The target is a SirA family protein from Ferroglobus.

Target sequence: MEADKILDLSGEVCPVTAIKTRAEFNKLREGETLKVVFTSKKSAESVAAEFRKNLVKAYVDGNKYVLILKR

Starting nanobody, numbered sequentially along the chain: QVQLVESGGGLVQAGGSLRLSCAASRRTISSYGMAWFRQAPGKEREFVAKINSSGSSTTYGDSVKGRFTISRDKGKNTVYLQMDSLKPEDTAVYYCAADKKNSPWIDEEEYDYWGQGTQVTVSS

Structure prediction before any mutation:
Amino acid sequence: MEADKILDLSGEVCPVTAIKTRAEFNKLREGETLKVVFTSKKSAESVAAEFRKNLVKAYVDGNKYVLILKR
Amino acid sequence: QVQLVESGGGLVQAGGSLRLSCAASRRTISSYGMAWFRQAPGKEREFVAKINSSGSSTTYGDSVKGRFTISRDKGKNTVYLQMDSLKPEDTAVYYCAADKKNSPWIDEEEYDYWGQGTQVTVSS
Repeated sequence: MEADKILDLSGEVCPVTAIKTRAEFNKLREGETLKVVFTSKKSAESVAAEFRKNLVKAYVDGNKYVLILKR
Repeated sequence: QVQLVESGGGLVQAGGSLRLSCAASRRTISSYGMAWFRQAPGKEREFVAKINSSGSSTTYGDSVKGRFTISRDKGKNTVYLQMDSLKPEDTAVYYCAADKKNSPWIDEEEYDYWGQGTQVTVSS
């Protein structure tokens, strides 16, 4: 799924993943989407829970965990 | 063990609507994430829609977004799929699935329990 913006957090873990996701999400305009890529499943799940109201999709792509968020 | 039974499938004309139900028995599913998948002949099973345990988060496959709505009842032991603006490409066996971990993942490997499926056929 293509998104308006991409944030690659490969190699990162909490709390850095949450901090960076909030920063990039807050830069989005209304209706824009952000693709966030993780290598840590636990970090991806934590961020998905924080952004549950804006979560469009969460899926696995190879060894990566991907969230699609919409402002 | 949870037993899931889908119902509400059938034959409908393109542009029409159907509502699928998934009833759980033997245990409650109130704390589980619930999803619908579908499989057309000769194709891999594909994700349709997911709802978390509280009902506060829903996710849809790209091909059904805006046309299908997943919901669950107040008791949370029945899950529904409202299918509007149906197209011939929606023809498939539809499966209900339960994720005990209530995770956000759409990937079918995350689901612990599966129903037997209900056939939906959309004629042109």

All structures and binding outcomes here are computed predictions rather than measurements.

## Step 1: P104G

Does P104G leave predicted binding unchanged?

Result: No, it drops sharply, and the starting design remains the reference. In the binder's CDR3 loop, P104 rests against the target's E45, A48 and A58. With glycine, the complex cannot be modelled reliably. Proline probably supplies both a nonpolar surface and loop stiffness, and glycine offers neither.

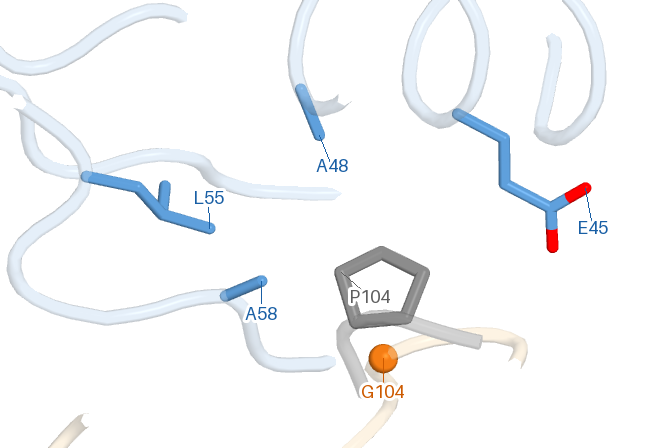
P104G laid onto the earlier pose beside target E45, A48, L55 and A58, with the old side chain gray, the new orange and the target's residues blue. These views use one predicted model apiece and draw its polar contacts as dashes; the text goes by what most predictions agree on, which may be fewer bonds.

## Step 2: T58F + S103G

Is T58F + S103G predicted to outperform the reference at binding?

Result: Yes, and it becomes the reference. T58 in CDR2 only grazes the target's L55, as S103 in CDR3 does the target's E45. Neither replacement makes a lasting contact, and binder T59 loses touch with target V56, so the contacts do not explain the gain.

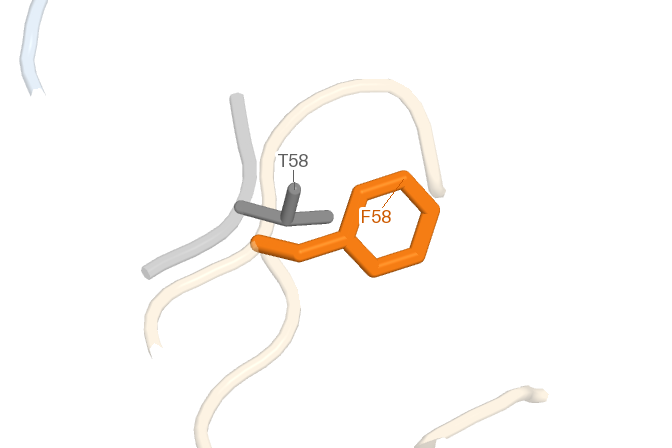
T58F, with no target residue near enough to draw.

## Step 3: S56G + E110D

Is S56G + E110D likely to harm binding?

Result: Yes, a large loss is predicted. Glycine removes the hydrogen bond from S56 in CDR2 to the target's R52. In CDR3, D110 keeps the salt bridge to target K41 despite being shorter. The missing hydrogen bond is a plausible cause, but the edits are not separated.

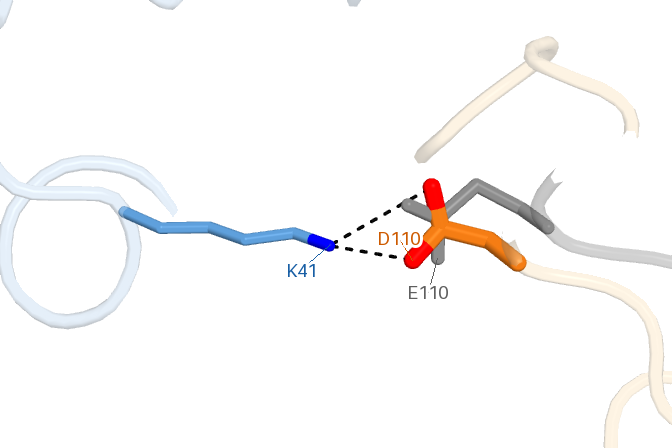
E110D beside target K41.

## Step 4: D107A

Does D107A leave predicted binding unchanged?

Result: No, it falls steeply. D107 in CDR3 lies against the target's Y59 and V60 and hydrogen-bonds to the V60 backbone. Alanine holds none of these contacts, suggesting that the position needs more reach and a polar tip.

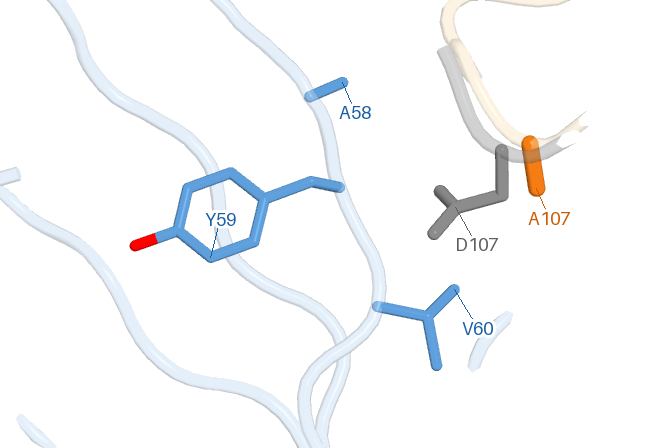
D107A beside target A58, Y59 and V60.

## Step 5: D107G

Does the D107G variant outperform the reference in predicted binding?

Result: No, it underperforms by a wide margin. Like alanine, glycine loses the hydrogen bond and the contacts with target Y59 and V60. Together, these single edits point to the aspartate side chain as an anchor on this strand.

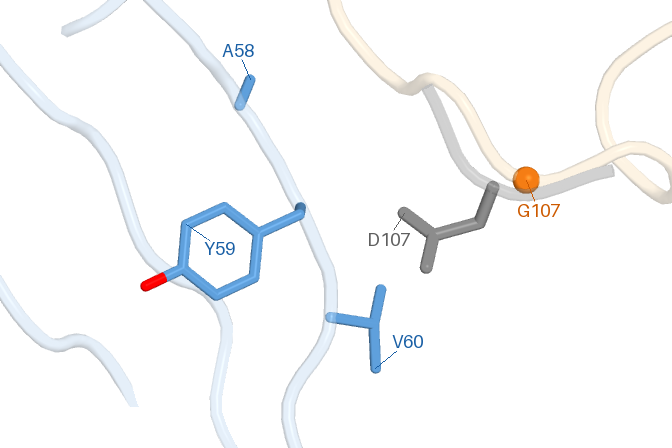
D107G beside target A58, Y59 and V60.

## Step 6: S56M + T59E

Is S56M + T59E likely to harm binding?

Result: Yes, it is predicted to be harmful. Methionine gives up serine's hydrogen bond to the target's R52. In CDR2, E59 keeps threonine's contact with target K57 and adds a hydrogen bond to the backbone of target A58. That addition may be too little to offset the loss at binder position 56.

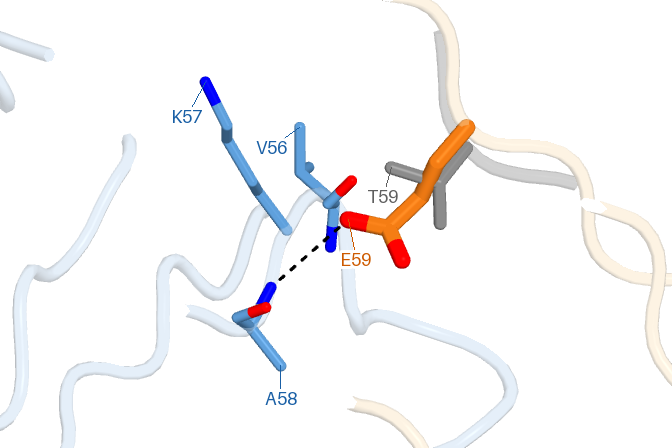
T59E beside target V56, K57 and A58.

## Step 7: S56W + D107E

Does S56W + D107E leave predicted binding unchanged?

Result: No, it goes down. E107 preserves aspartate's contacts with target Y59 and V60, including the hydrogen bond. Tryptophan loses the bond to target R52 and finds no stable partner. Suspicion falls on S56W, although the longer acid could carry its own cost.

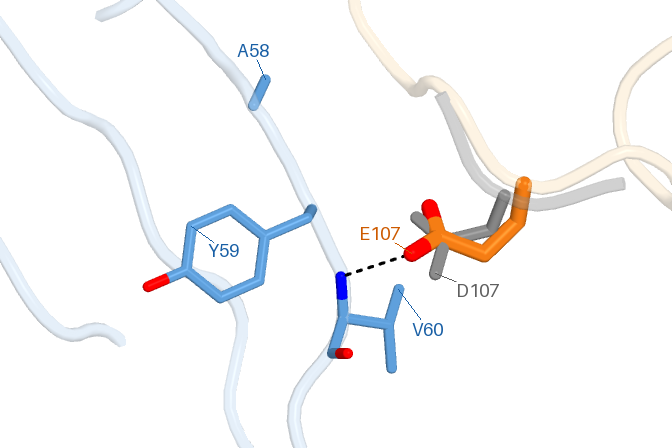
D107E beside target A58, Y59 and V60.

## Step 8: S56D + F58R

Is S56D + F58R predicted to outperform the reference at binding?

Result: Yes, and both edits enter the reference. Where serine made a hydrogen bond, D56 forms a salt bridge with the target's R52 and nestles against R52 and K53. An acid should suit this positively charged stretch of helix. R58 merely brushes target L55, while binder S57 gains contact with target R52, and binder T59 with target L55 and V56. The salt bridge is the likeliest explanation, though neither edit is tried alone.

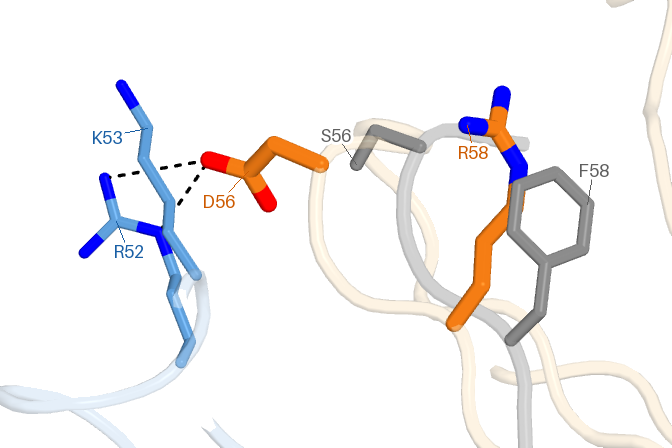
S56D + F58R with target R52 and K53.

## Step 9: T59V + P104F

Is T59V + P104F likely to harm binding?

Result: Yes, the predicted harm is large. V59 keeps target V56 and K57 but loses L55. F104 trades proline's contacts with target E45 and A58 for A49 and L55, retaining A48. Binder D56 stops nestling against target R52 and K53, and binder S57 loses its hydrogen bond to the R52 backbone. The bulky ring may be nudging CDR2 out of place.

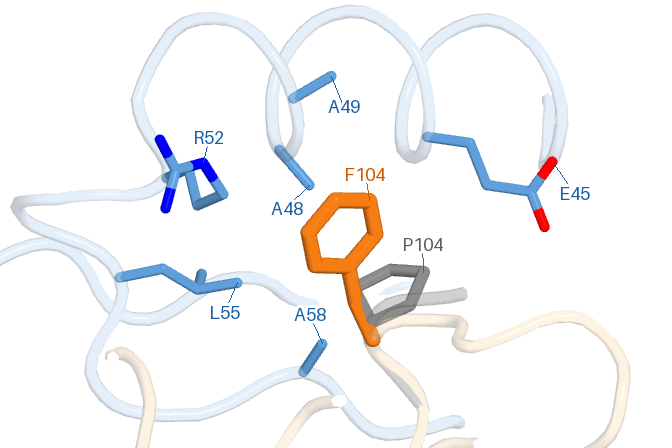
P104F among target E45, A48, A49, R52, L55 and A58.

## Step 10: I106F

Does I106F leave predicted binding unchanged?

Result: No, it goes up, making this the reference. The CDR3 residue keeps its backbone-to-backbone hydrogen bond with target A58, while its side chain now lies on target K57 and A58 instead of K57 and Y59. A flat ring may fit well along lysine's hydrocarbon stem. Binder K101 also gains a salt bridge to target E45, as binder P104 loses contact with that residue, so part of the benefit may be indirect.

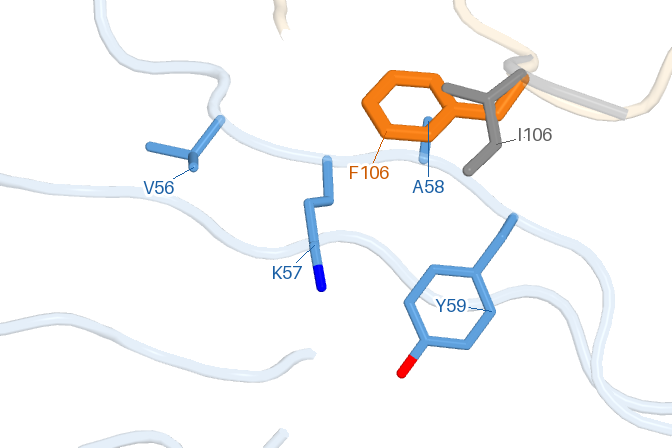
I106F beside target V56, K57, A58 and Y59.

## Step 11: F106L

Does the F106L variant outperform the reference in predicted binding?

Result: No, it underperforms. Leucine retains the backbone hydrogen bond but returns to isoleucine's pattern, touching target K57 and Y59. Both branched side chains trail phenylalanine, which suggests that ring shape matters beyond hydrophobicity alone.

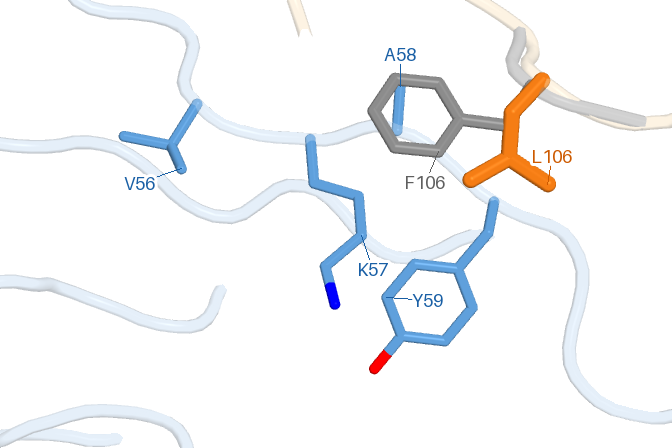
F106L beside target V56, K57, A58 and Y59.

## Step 12: P104S + F106Y

Is P104S + F106Y likely to harm binding?

Result: Yes, severely, according to the prediction. The reference has P104 against target A48 and A58, and F106 against target K57 and A58, but the variant yields no dependable binding arrangement. Losing proline may be enough, as in step 1, so tyrosine cannot be judged separately.

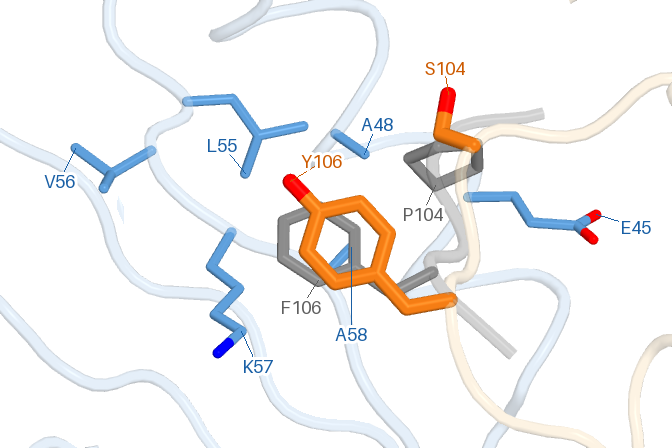
P104S + F106Y with target E45, A48, L55, V56, K57 and A58.

## Step 13: N52T + P104Y

Does N52T + P104Y leave predicted binding unchanged?

Result: No, it declines. In CDR2, threonine loses N52's faint contact with the target's R52. Y104 reaches target A48, A49, R52 and L55 but gives up A58. Binder D56 loses target K53, and binder K101 its salt bridge to target E45. A large ring again seems to disturb other contacts, though N52T may contribute.

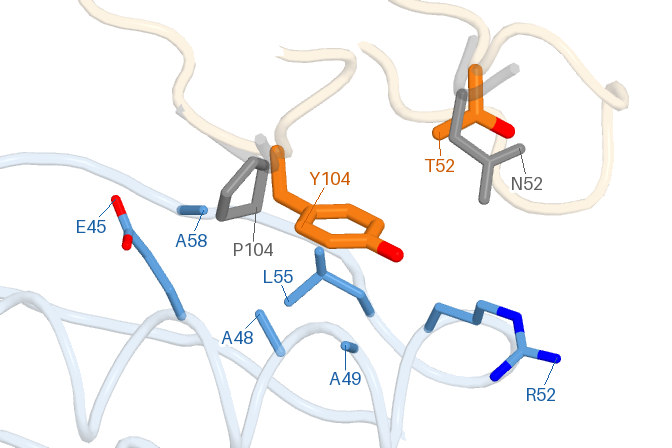
N52T + P104Y with target E45, A48, A49, R52, L55 and A58.

## Step 14: D56Y + S57G

Is D56Y + S57G predicted to outperform the reference at binding?

Result: No, it falls far short. Tyrosine loses the salt bridge to target R52 and the contact with K53. Glycine loses serine's hydrogen bond to the R52 backbone and only skims that residue. Binder P104 and D107 regain target E45 and Y59 respectively, but binder K101's salt bridge disappears. CDR2's weakened hold on the helix probably dominates.

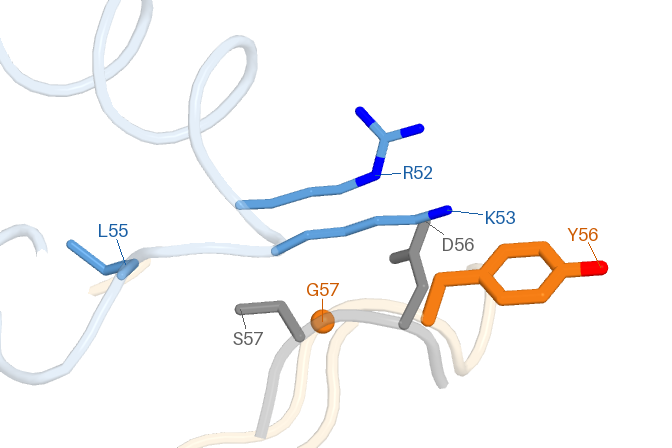
D56Y + S57G with target R52, K53 and L55.

## Step 15: K101N + P104I

Is K101N + P104I likely to harm binding?

Result: Yes, a large drop is predicted, with no trustworthy placement on the target. Asparagine removes a positive charge near target K41, but cannot form K101's salt bridge with target E45. Isoleucine is nonpolar, yet lacks the ring with which proline meets target A48 and A58. Either edit could be responsible.

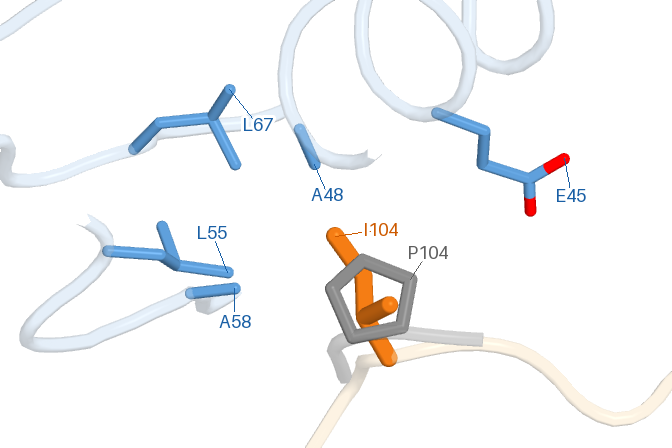
P104I among target E45, A48, L55, A58 and L67.

## Step 16: D56T + R58M

Does D56T + R58M leave predicted binding unchanged?

Result: No, it goes down. Uncharged threonine loses the salt bridge and just grazes target R52 and K53. Methionine loses arginine's marginal contact with target L55, and binder K101 no longer pairs with target E45. This fits a preference for an acid at binder position 56, without isolating it.

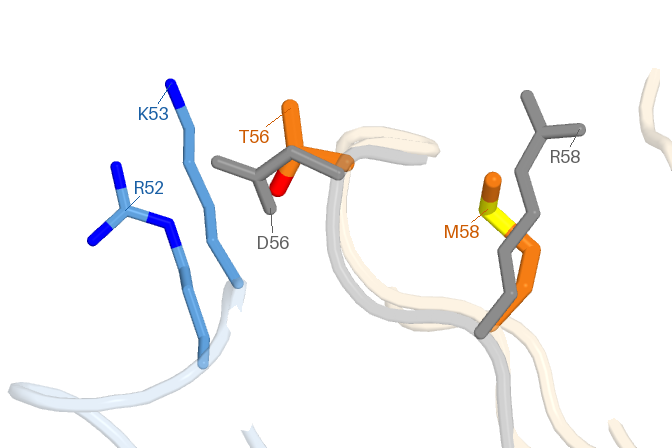
D56T + R58M with target R52 and K53.

## What the predictions favor

The best design is the step 10 reference, carrying S56D, T58R, S103G and I106F. Its interface is modelled with confidence, and its predicted binding is far better than the start's.

Final sequence: QVQLVESGGGLVQAGGSLRLSCAASRRTISSYGMAWFRQAPGKEREFVAKINSSGDSRTYGDSVKGRFTISRDKGKNTVYLQMDSLKPEDTAVYYCAADKKNGPWFDEEEYDYWGQGTQVTVSS

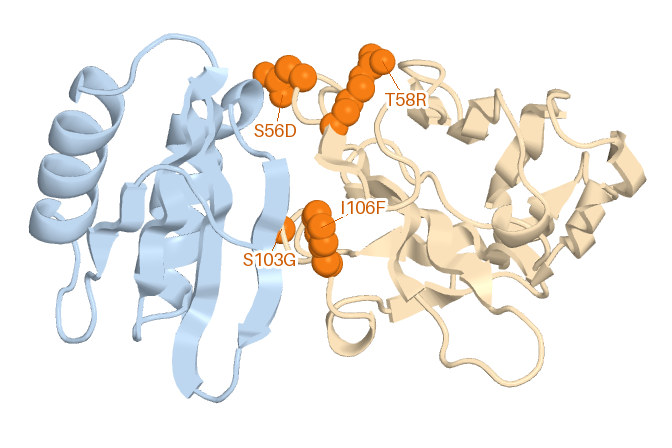
The final complex, with the target pale blue, the binder pale orange and side chains that differ from the start as orange spheres.

In CDR3, the predictions favor compact, rigid proline at 104, phenylalanine at 106 against target K57 and A58, and an acid at 107 that hydrogen-bonds to the target's V60 backbone. Binder W105, never edited, spans helix and strands, touching target K41, A44, E45, A58, Y59, Y65 and L67 and hydrogen-bonding to E45.

Around this core, they favor complementary charges: binder D56 with target R52, binder K101 with target E45, binder E110 with target K41, and the binder's unedited framework D62 with target K57. Binder S57 adds a hydrogen bond to the target's R52 backbone, and binder T59 covers target L55 and V56.

The predictions argue against replacing binder P104, shrinking D107, or using a branched aliphatic side chain at 106. They also disfavor glycine or bulky uncharged residues at binder position 56, although that evidence comes entirely from paired edits.